Scientist: The target is an ANTAR domain-containing protein, with the sequence: MDNIVVAFANEEAQRRIVRLLESGGVSPAGCFFSGADAIRTIRQLGGGIVVCSFKLRDMTAVELAANLRDLGTLLVVSSAANLDFCEGENLFKLATPAARSDFFASLDLLRRLESRSHPRPHRAEDEQRLIRRAKELLMDINRMTEAEAHRFLQKRSMDTGTRLAETAQHIIDRYTY

The starting minibinder is: MTEEERALAIFRKKSSFFGDNYKLLKAIMRANMGDEETVEAFRQSFKNFGMSDEEIEFSVRVLLQ

Folding the sequences together gives this model.
């Protein structure tokens, strides 16, 4: 089941996005005008992607992204001017007008990321803090430069076949008594 | 021109999506270093946006730095 939710304040814009998705063989799990409904649905589904406008009837996409930071990812489809106001660790921007191929290529990337046990944009930021902490320890205790610490984590992660954040956690565990 | 400036130039030429989301895409790629399936998903995405094999390999390398 593809966990894609559509949330647009404007009914006509929502219909266009839904028809675009259906033309590519994608059936949204729900179509809403409010962020609150999108949040409820993503929570019920246990995760997913919200394709949305910048402004919803009850909140902005920035507020929506914050409410879903641990669970969902936004693809905000809007004018470049509106996207200047969009920032978030789980918020991707797609400026209109966008080619049909660009819309589906961007969505496909997000779907591939969502379908794996990989960090979502918000989880990626949490893991970046962990990686930063491990590098600080290596720099402080082992007298590495930042670049040396980064390469050390990269090499160990590749050698052991583990994610960088997992490697970072192991370093932190070793040095935090 | 730095390698990062070159990679960003490639991204902007192929799609505004990659350019507009560059920092976030890099953070995700670095966080998933060592996860071959995730890195391959990025390679396929870059191919879907029309990058050549040479552009893909360069961009992946820069994103993982």
């Amino acid at each position: 089941m593809d966990n894609i939710v559509v949330a647009f304040a404007n009914e006509e814009a929502q219909r266009r996005i839904v028809r675009l998705l259906e033309s590519g063989g994608v059936s949204p799990a729900g179509c809403f005008f409010s962020g609150a409904d999108a949040i409820r649905t993503i929570r019920q589904l246990g995760g997913g992607i919200v394709v949305c406008s910048f402004k919803l009837r009850d909140m902005t996409a920035v507020e929506l992204a914050a409410n879903l930071r641990d669970l969902g990812t936004l693809l905000v489809v809007s004018s470049a001017a509106n996207l200047d106001f969009c920032e978030g660790e789980n918020l991707f921007k797609l400026a209109t007008p966008a080619a049909r191929s660009d819309f589906f290529a961007s969505l496909d990337l997000l779907r591939r990321l969502e379908s794996r046990s990989h960090p979502r944009p918000h989880r990626a930021e949490d893991e970046q803090r962990l990686i930063r902490r491990a590098k600080e320890l290596l720099m402080d205790i082992n007298r590495m430069t930042e670049a040396e610490a980064h390469r050390f984590l990269q090499k160990r992660s590749m050698d052991t076949g583990t994610r960088l954040a997992e490697t970072a956690q192991h370093i932190i565990d070793r040095y935090t008594y | 021109m730095t390698e990062e400036e070159r990679a960003l130039a490639i991204f902007r030429k192929k799609s505004s999506f990659f350019g507009d989301n560059y920092k976030l895409l890099k953070a995700i790629m670095r966080a998933n270093m060592g996860d071959e399936e995730t890195v391959e998903a990025f390679r396929q995405s870059f191919k879907n946006f029309g990058m050549s094999d040479e552009e893909i390999e360069f961009s992946v390398r820069v994103l993982l730095q």

Colleague: Every structure and outcome here is a model's prediction, untested by experiment.

Scientist: The first round is G34E. The binder's Gly34 sits in a loop, grazing the target's Ser157, Gly161 and Thr162. What happens?

Colleague: Computed binding stays about level, so the starting design remains the parent. Glu34 finds no lasting partner. Binder contacts with the target's Pro119 and Pro121 disappear, which suggests they matter little.

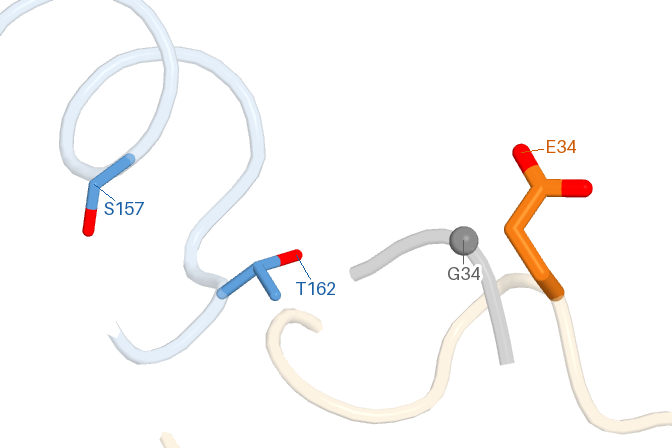
G34E near the target's Ser157 and Thr162, with the old residue gray, the new one orange and target residues blue. Throughout, dashed lines are the polar contacts of just the one model drawn; only those that persist from model to model count as bonds in the text.

Scientist: What about F17P? In the binder's second helix, Phe17 rests against the target's Phe92, Leu94 and Ser106.

Colleague: That variant is a far poorer predicted binder and is dropped. It cannot be placed reliably on the target. Proline removes the aromatic ring and lacks the backbone NH a helix uses, so both packing and helix probably suffer.

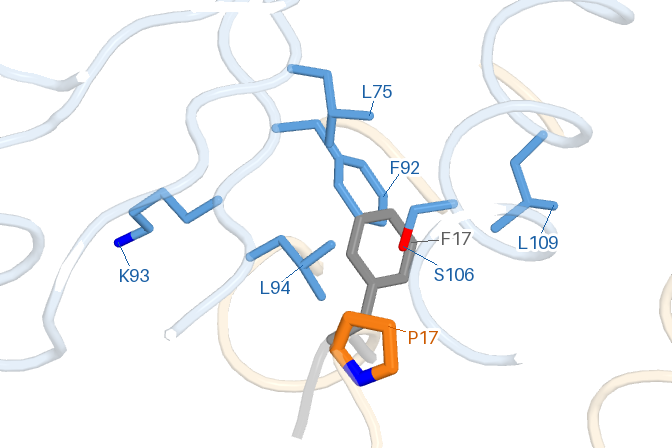
F17P amid the target's Leu75, Phe92, Leu94 and Ser106.

Scientist: And L64K, in the fourth helix? The backbone of the binder's Leu64 hydrogen-bonds to the target's Gln154.

Colleague: It is predicted to improve binding, and Lys64 joins the parent. The backbone bond persists while some packing elsewhere is lost, so the contacts don't explain the gain.

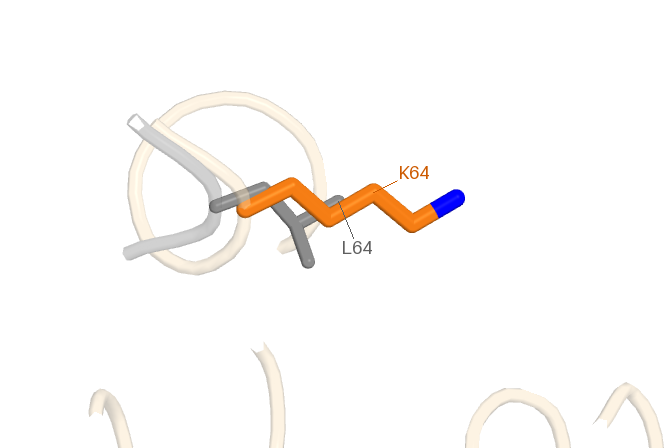
L64K, with no target residue near enough to draw.

Scientist: In the binder's second helix, Asn21 lies against the target's Phe92 and Lys93 and hydrogen-bonds to that lysine's backbone. How does N21Q fare?

Colleague: Computed binding goes down sharply, and Asn21 stays. No dependable bound arrangement emerges. Glutamine keeps the amide but adds a methylene, probably too much reach for a backbone partner held in a strand.

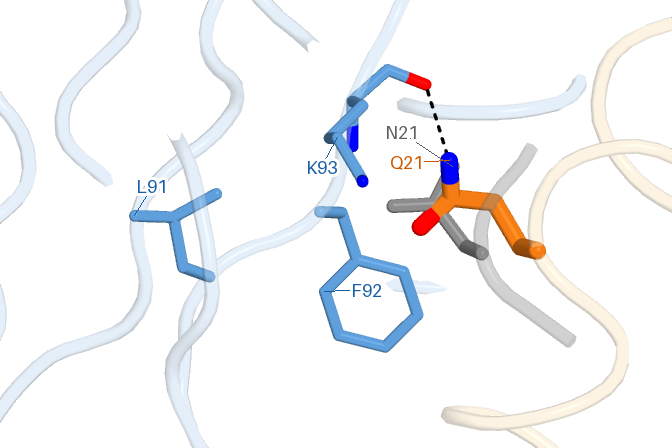
N21Q beside the target's Leu91, Phe92 and Lys93.

Scientist: What if N21L replaces that same asparagine, next to the target's Phe92 and Lys93?

Colleague: The variant is expected to be a much weaker binder and is set aside. Its placement is also uncertain. Leucine is close to asparagine in size, but its side chain cannot hydrogen-bond, so filling the space seems insufficient.

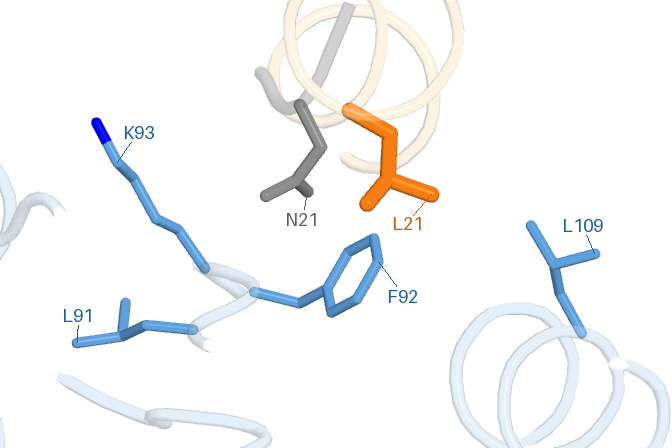
N21L laid onto the parent's pose, with the target's Leu91, Phe92, Lys93 and Leu109.

Scientist: In the binder's third helix, Ser45 meets the target's Leu109. What does S45G do?

Colleague: It outperforms the parent in silico and is carried forward with Lys64. Gly45 only brushes Leu109. Glycine usually costs a helix stability, but removing a hydroxyl beside the target's leucine may let the surfaces fit more comfortably.

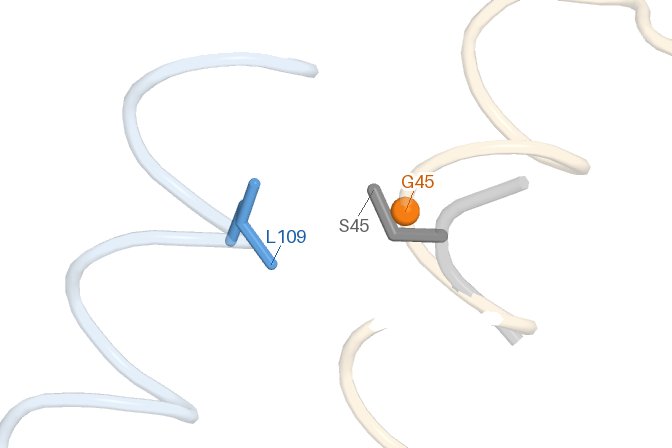
S45G opposite the target's Leu109.

Scientist: How about L24N? Leu24, in the binder's second helix, contacts the target's Glu89 and Phe92.

Colleague: Predicted binding is essentially unchanged, so Leu24 stays. Asn24 still meets Phe92 and hydrogen-bonds to the target's backbone at Gly88 and Leu91, while the binder's Ile28 reaches the target's Leu113. The new bonds may only repay the cost of taking an amide out of water.

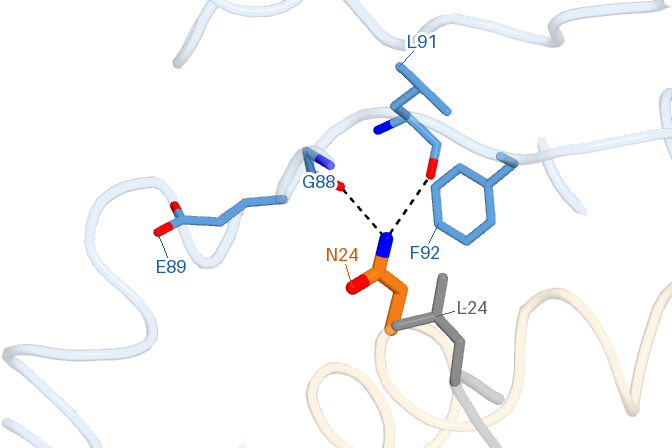
L24N with the target's Gly88, Glu89, Leu91 and Phe92.

Scientist: The next round is F42L, in the third helix, where the binder's Phe42 leans on the target's Leu113. What is the result?

Colleague: A poorer predicted binder, so Phe42 is retained. Leu42 loses Leu113 and only skims the target's Leu109. The shorter side chain probably cannot span the gap, and new contacts elsewhere with the target's Lys93 don't compensate.

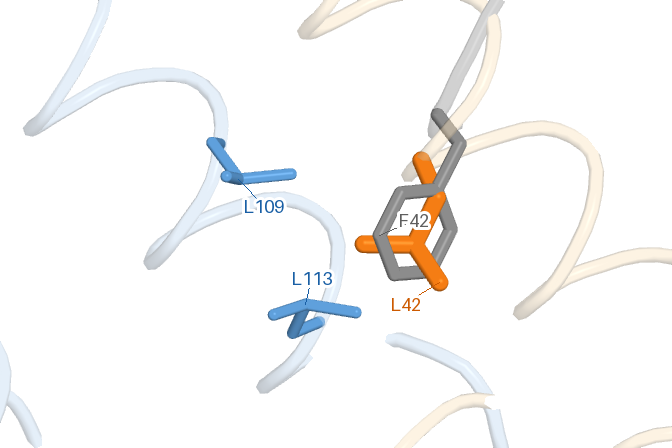
F42L facing the target's Leu109 and Leu113.

Scientist: Back in the binder's loop, Gly34 lightly touches the target's Ser157, Met158, Gly161 and Thr162. What comes of G34Y?

Colleague: It roughly matches the parent in silico and isn't adopted. Like glutamate, tyrosine makes no consistent contact, suggesting that this position contributes little to the interface.

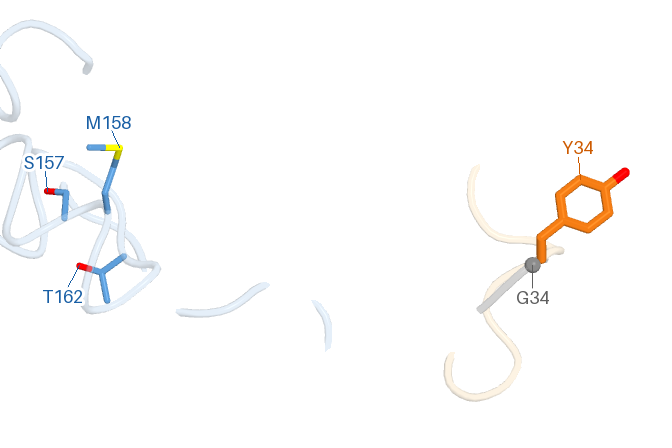
G34Y near the target's Ser157, Met158 and Thr162.

Scientist: And F18S? Phe18, in the binder's second helix, makes only glancing contact with the target's Leu109.

Colleague: That mutation is predicted to impair binding, and the parent stands. The binder shifts, leaving Ser18 just touching the target's Lys93, which forms a salt bridge with the binder's Asp20. A small polar residue may remove hydrophobic support that positions the helix.

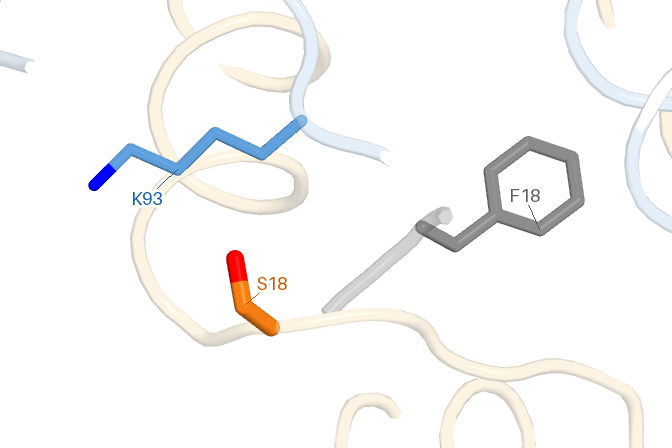
F18S near the target's Lys93, with the parent laid onto the variant's pose.

Scientist: What does F18L do to that same phenylalanine, at the edge of the target's Leu109?

Colleague: Computed binding goes up substantially, and Leu18 enters the parent. It still scarcely reaches Leu109, but the binder's Phe17 gains the target's Leu75, and the binder's Phe49 trades the target's Asp102 for Leu109. The benefit looks indirect: leucine keeps the hydrophobic character serine lacks, and its smaller bulk may let nearby rings settle.

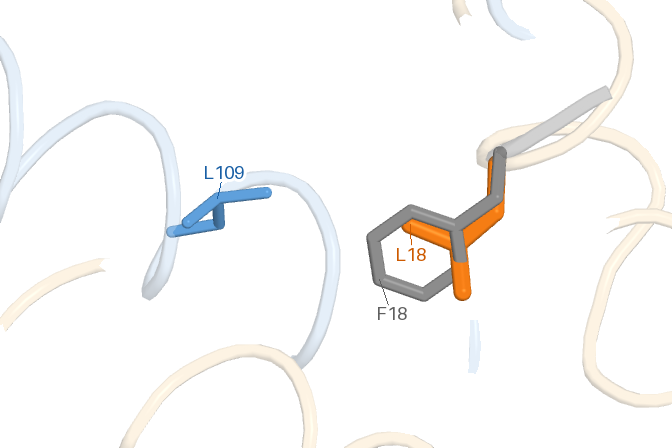
F18L beside the target's Leu109.

Scientist: How does L24N behave on this parent, where the binder's Leu24 still contacts the target's Glu89 and Phe92?

Colleague: Again computed binding hardly moves, and leucine is kept. Asn24 holds both contacts and bonds to the target's backbone at Gly88 and Leu91. Polar bonding and hydrophobic packing appear to be an even trade here.

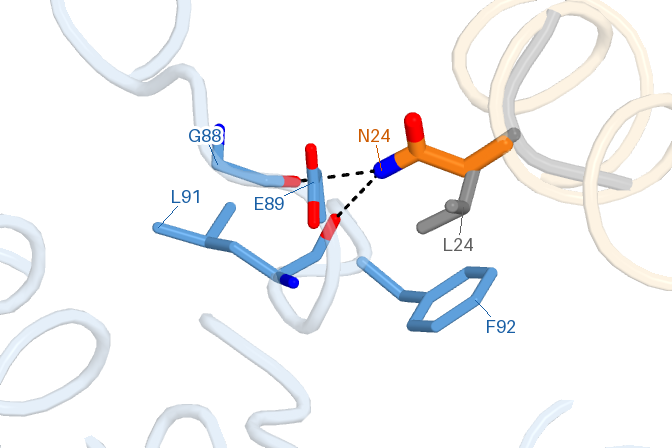
L24N with the target's Gly88, Glu89, Leu91 and Phe92, the parent laid onto the variant's pose.

Scientist: The binder's Phe17 now nestles among the target's Leu75, Phe92, Leu94, Ser106 and Leu110. What about F17V?

Colleague: It underperforms in silico, so Phe17 remains. On the target, Val17 keeps Phe92 and Leu94 and picks up Asp102, but loses Leu75, Ser106 and Leu110. Valine is hydrophobic, yet probably too short to fill this space between the target's strands and helix.

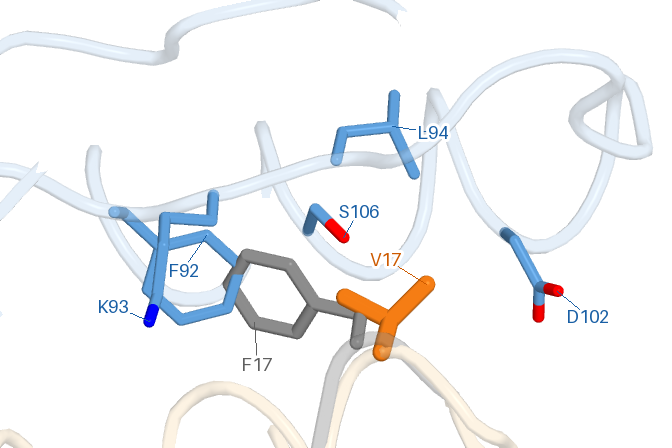
F17V with the target's Phe92, Leu94, Asp102 and Ser106, the parent laid onto the variant's pose.

Scientist: And G45N? The binder's Gly45 sits just within reach of the target's Asp108, Leu109 and Arg112.

Colleague: This is expected to be a weaker binder, and glycine stays. Asn45 presses against Leu109, but the binder's Phe17 and Phe42 lose the target's Leu75 and Leu113, respectively. The hydrogen bond from the binder's Asn48 to the target's Asp108 also goes. A side chain here plausibly props the helices apart, which fits glycine's advantage over serine too.

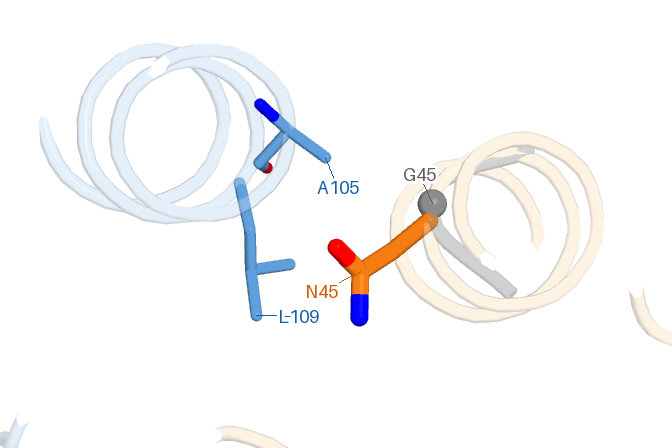
G45N with the target's Ala105 and Leu109, the parent laid onto the variant's pose.

Scientist: What happens with N21I? The binder's Asn21 still touches the target's Phe92 and Lys93 and bonds to the latter's backbone.

Colleague: It is predicted to impair binding severely and is discarded. Ile21 contacts Phe92, but the hydrogen bond is gone and the binder moves, its Phe17 losing the target's Leu94. Together with glutamine and leucine, this suggests that the site needs both asparagine's polar group and its length.

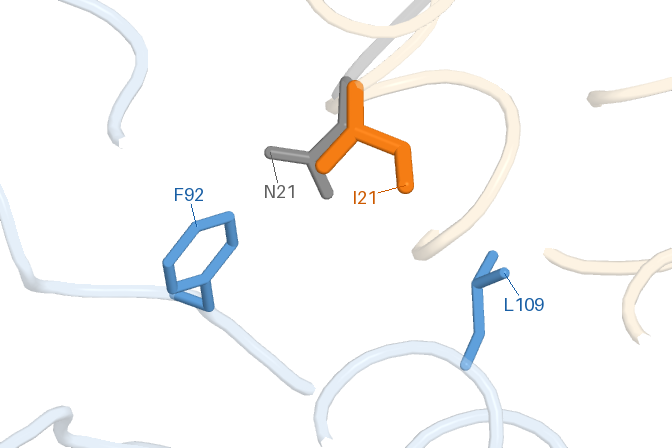
N21I with the target's Phe92 and Leu109, the parent laid onto the variant's pose.

Scientist: Next to it, the binder's Asp20 grazes the target's Lys93 and Ala95. How does D20Q fare?

Colleague: It is a comparable predicted binder, so the parent is unchanged. Gln20 makes only faint contact with the target's Leu83, Lys93, Leu94 and Ala95. The negative charge apparently adds little, despite the nearby lysine.

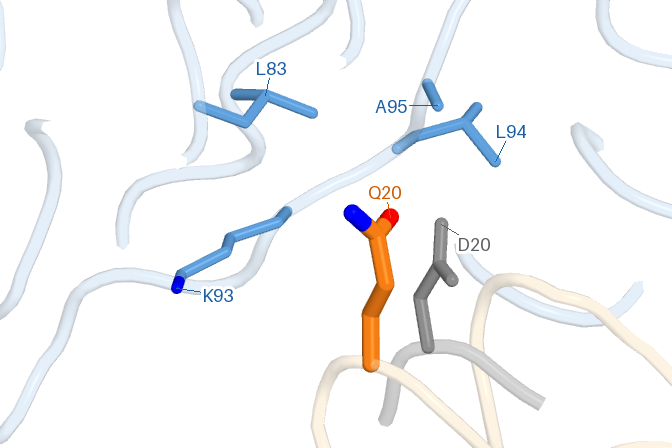
D20Q near the target's Leu83, Lys93, Leu94 and Ala95.

Scientist: Which design is best overall?

Colleague: The F18L/S45G/L64K variant, which is expected to be a much stronger binder than the start and has a confidently modelled interface. Its sequence is: MTEEERALAIFRKKSSFLGDNYKLLKAIMRANMGDEETVEAFRQGFKNFGMSDEEIEFSVRVLKQ

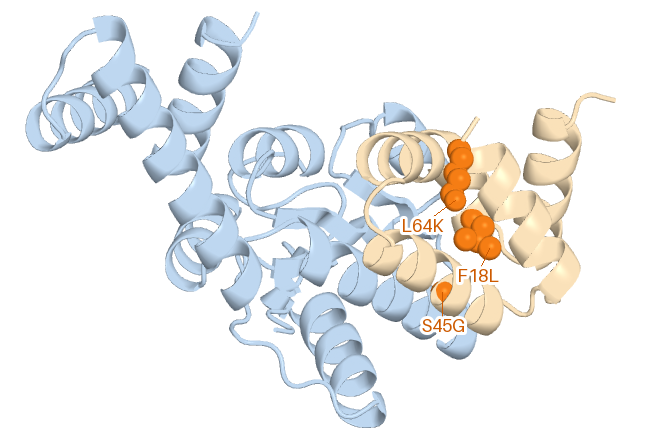
The whole final complex, with the target pale blue, the binder pale orange and side chains that differ from the start as orange spheres.

Scientist: So what does this target want from a binder?

Colleague: The predictions favor covering the hydrophobic surface around the target's Phe92, Leu94, Leu109 and Leu113. In the binder's second helix, that means a large aromatic residue at 17, asparagine at 21 to bond with the target's Lys93 backbone, and leucine at 18 in support. Binder residues Leu24, Leu25 and Ile28 gather around the target's Phe92.

In the third helix, they favor phenylalanine over leucine at 42, and glycine at 45, with the binder's Phe49 covering the target's Leu109. The binder's Asp35 and Glu37 form salt bridges with the target's Arg116, and its Asn48 bonds to the target's Asp108, though no round tests these polar residues or Phe49 directly.

Lysine at 64 is preferred for unclear reasons, while the mutations at 20, 24 and 34 make little difference. For predicted binding, avoid proline or a small side chain at 17, serine at 18, replacing Asn21, shortening Phe42 and adding bulk at 45.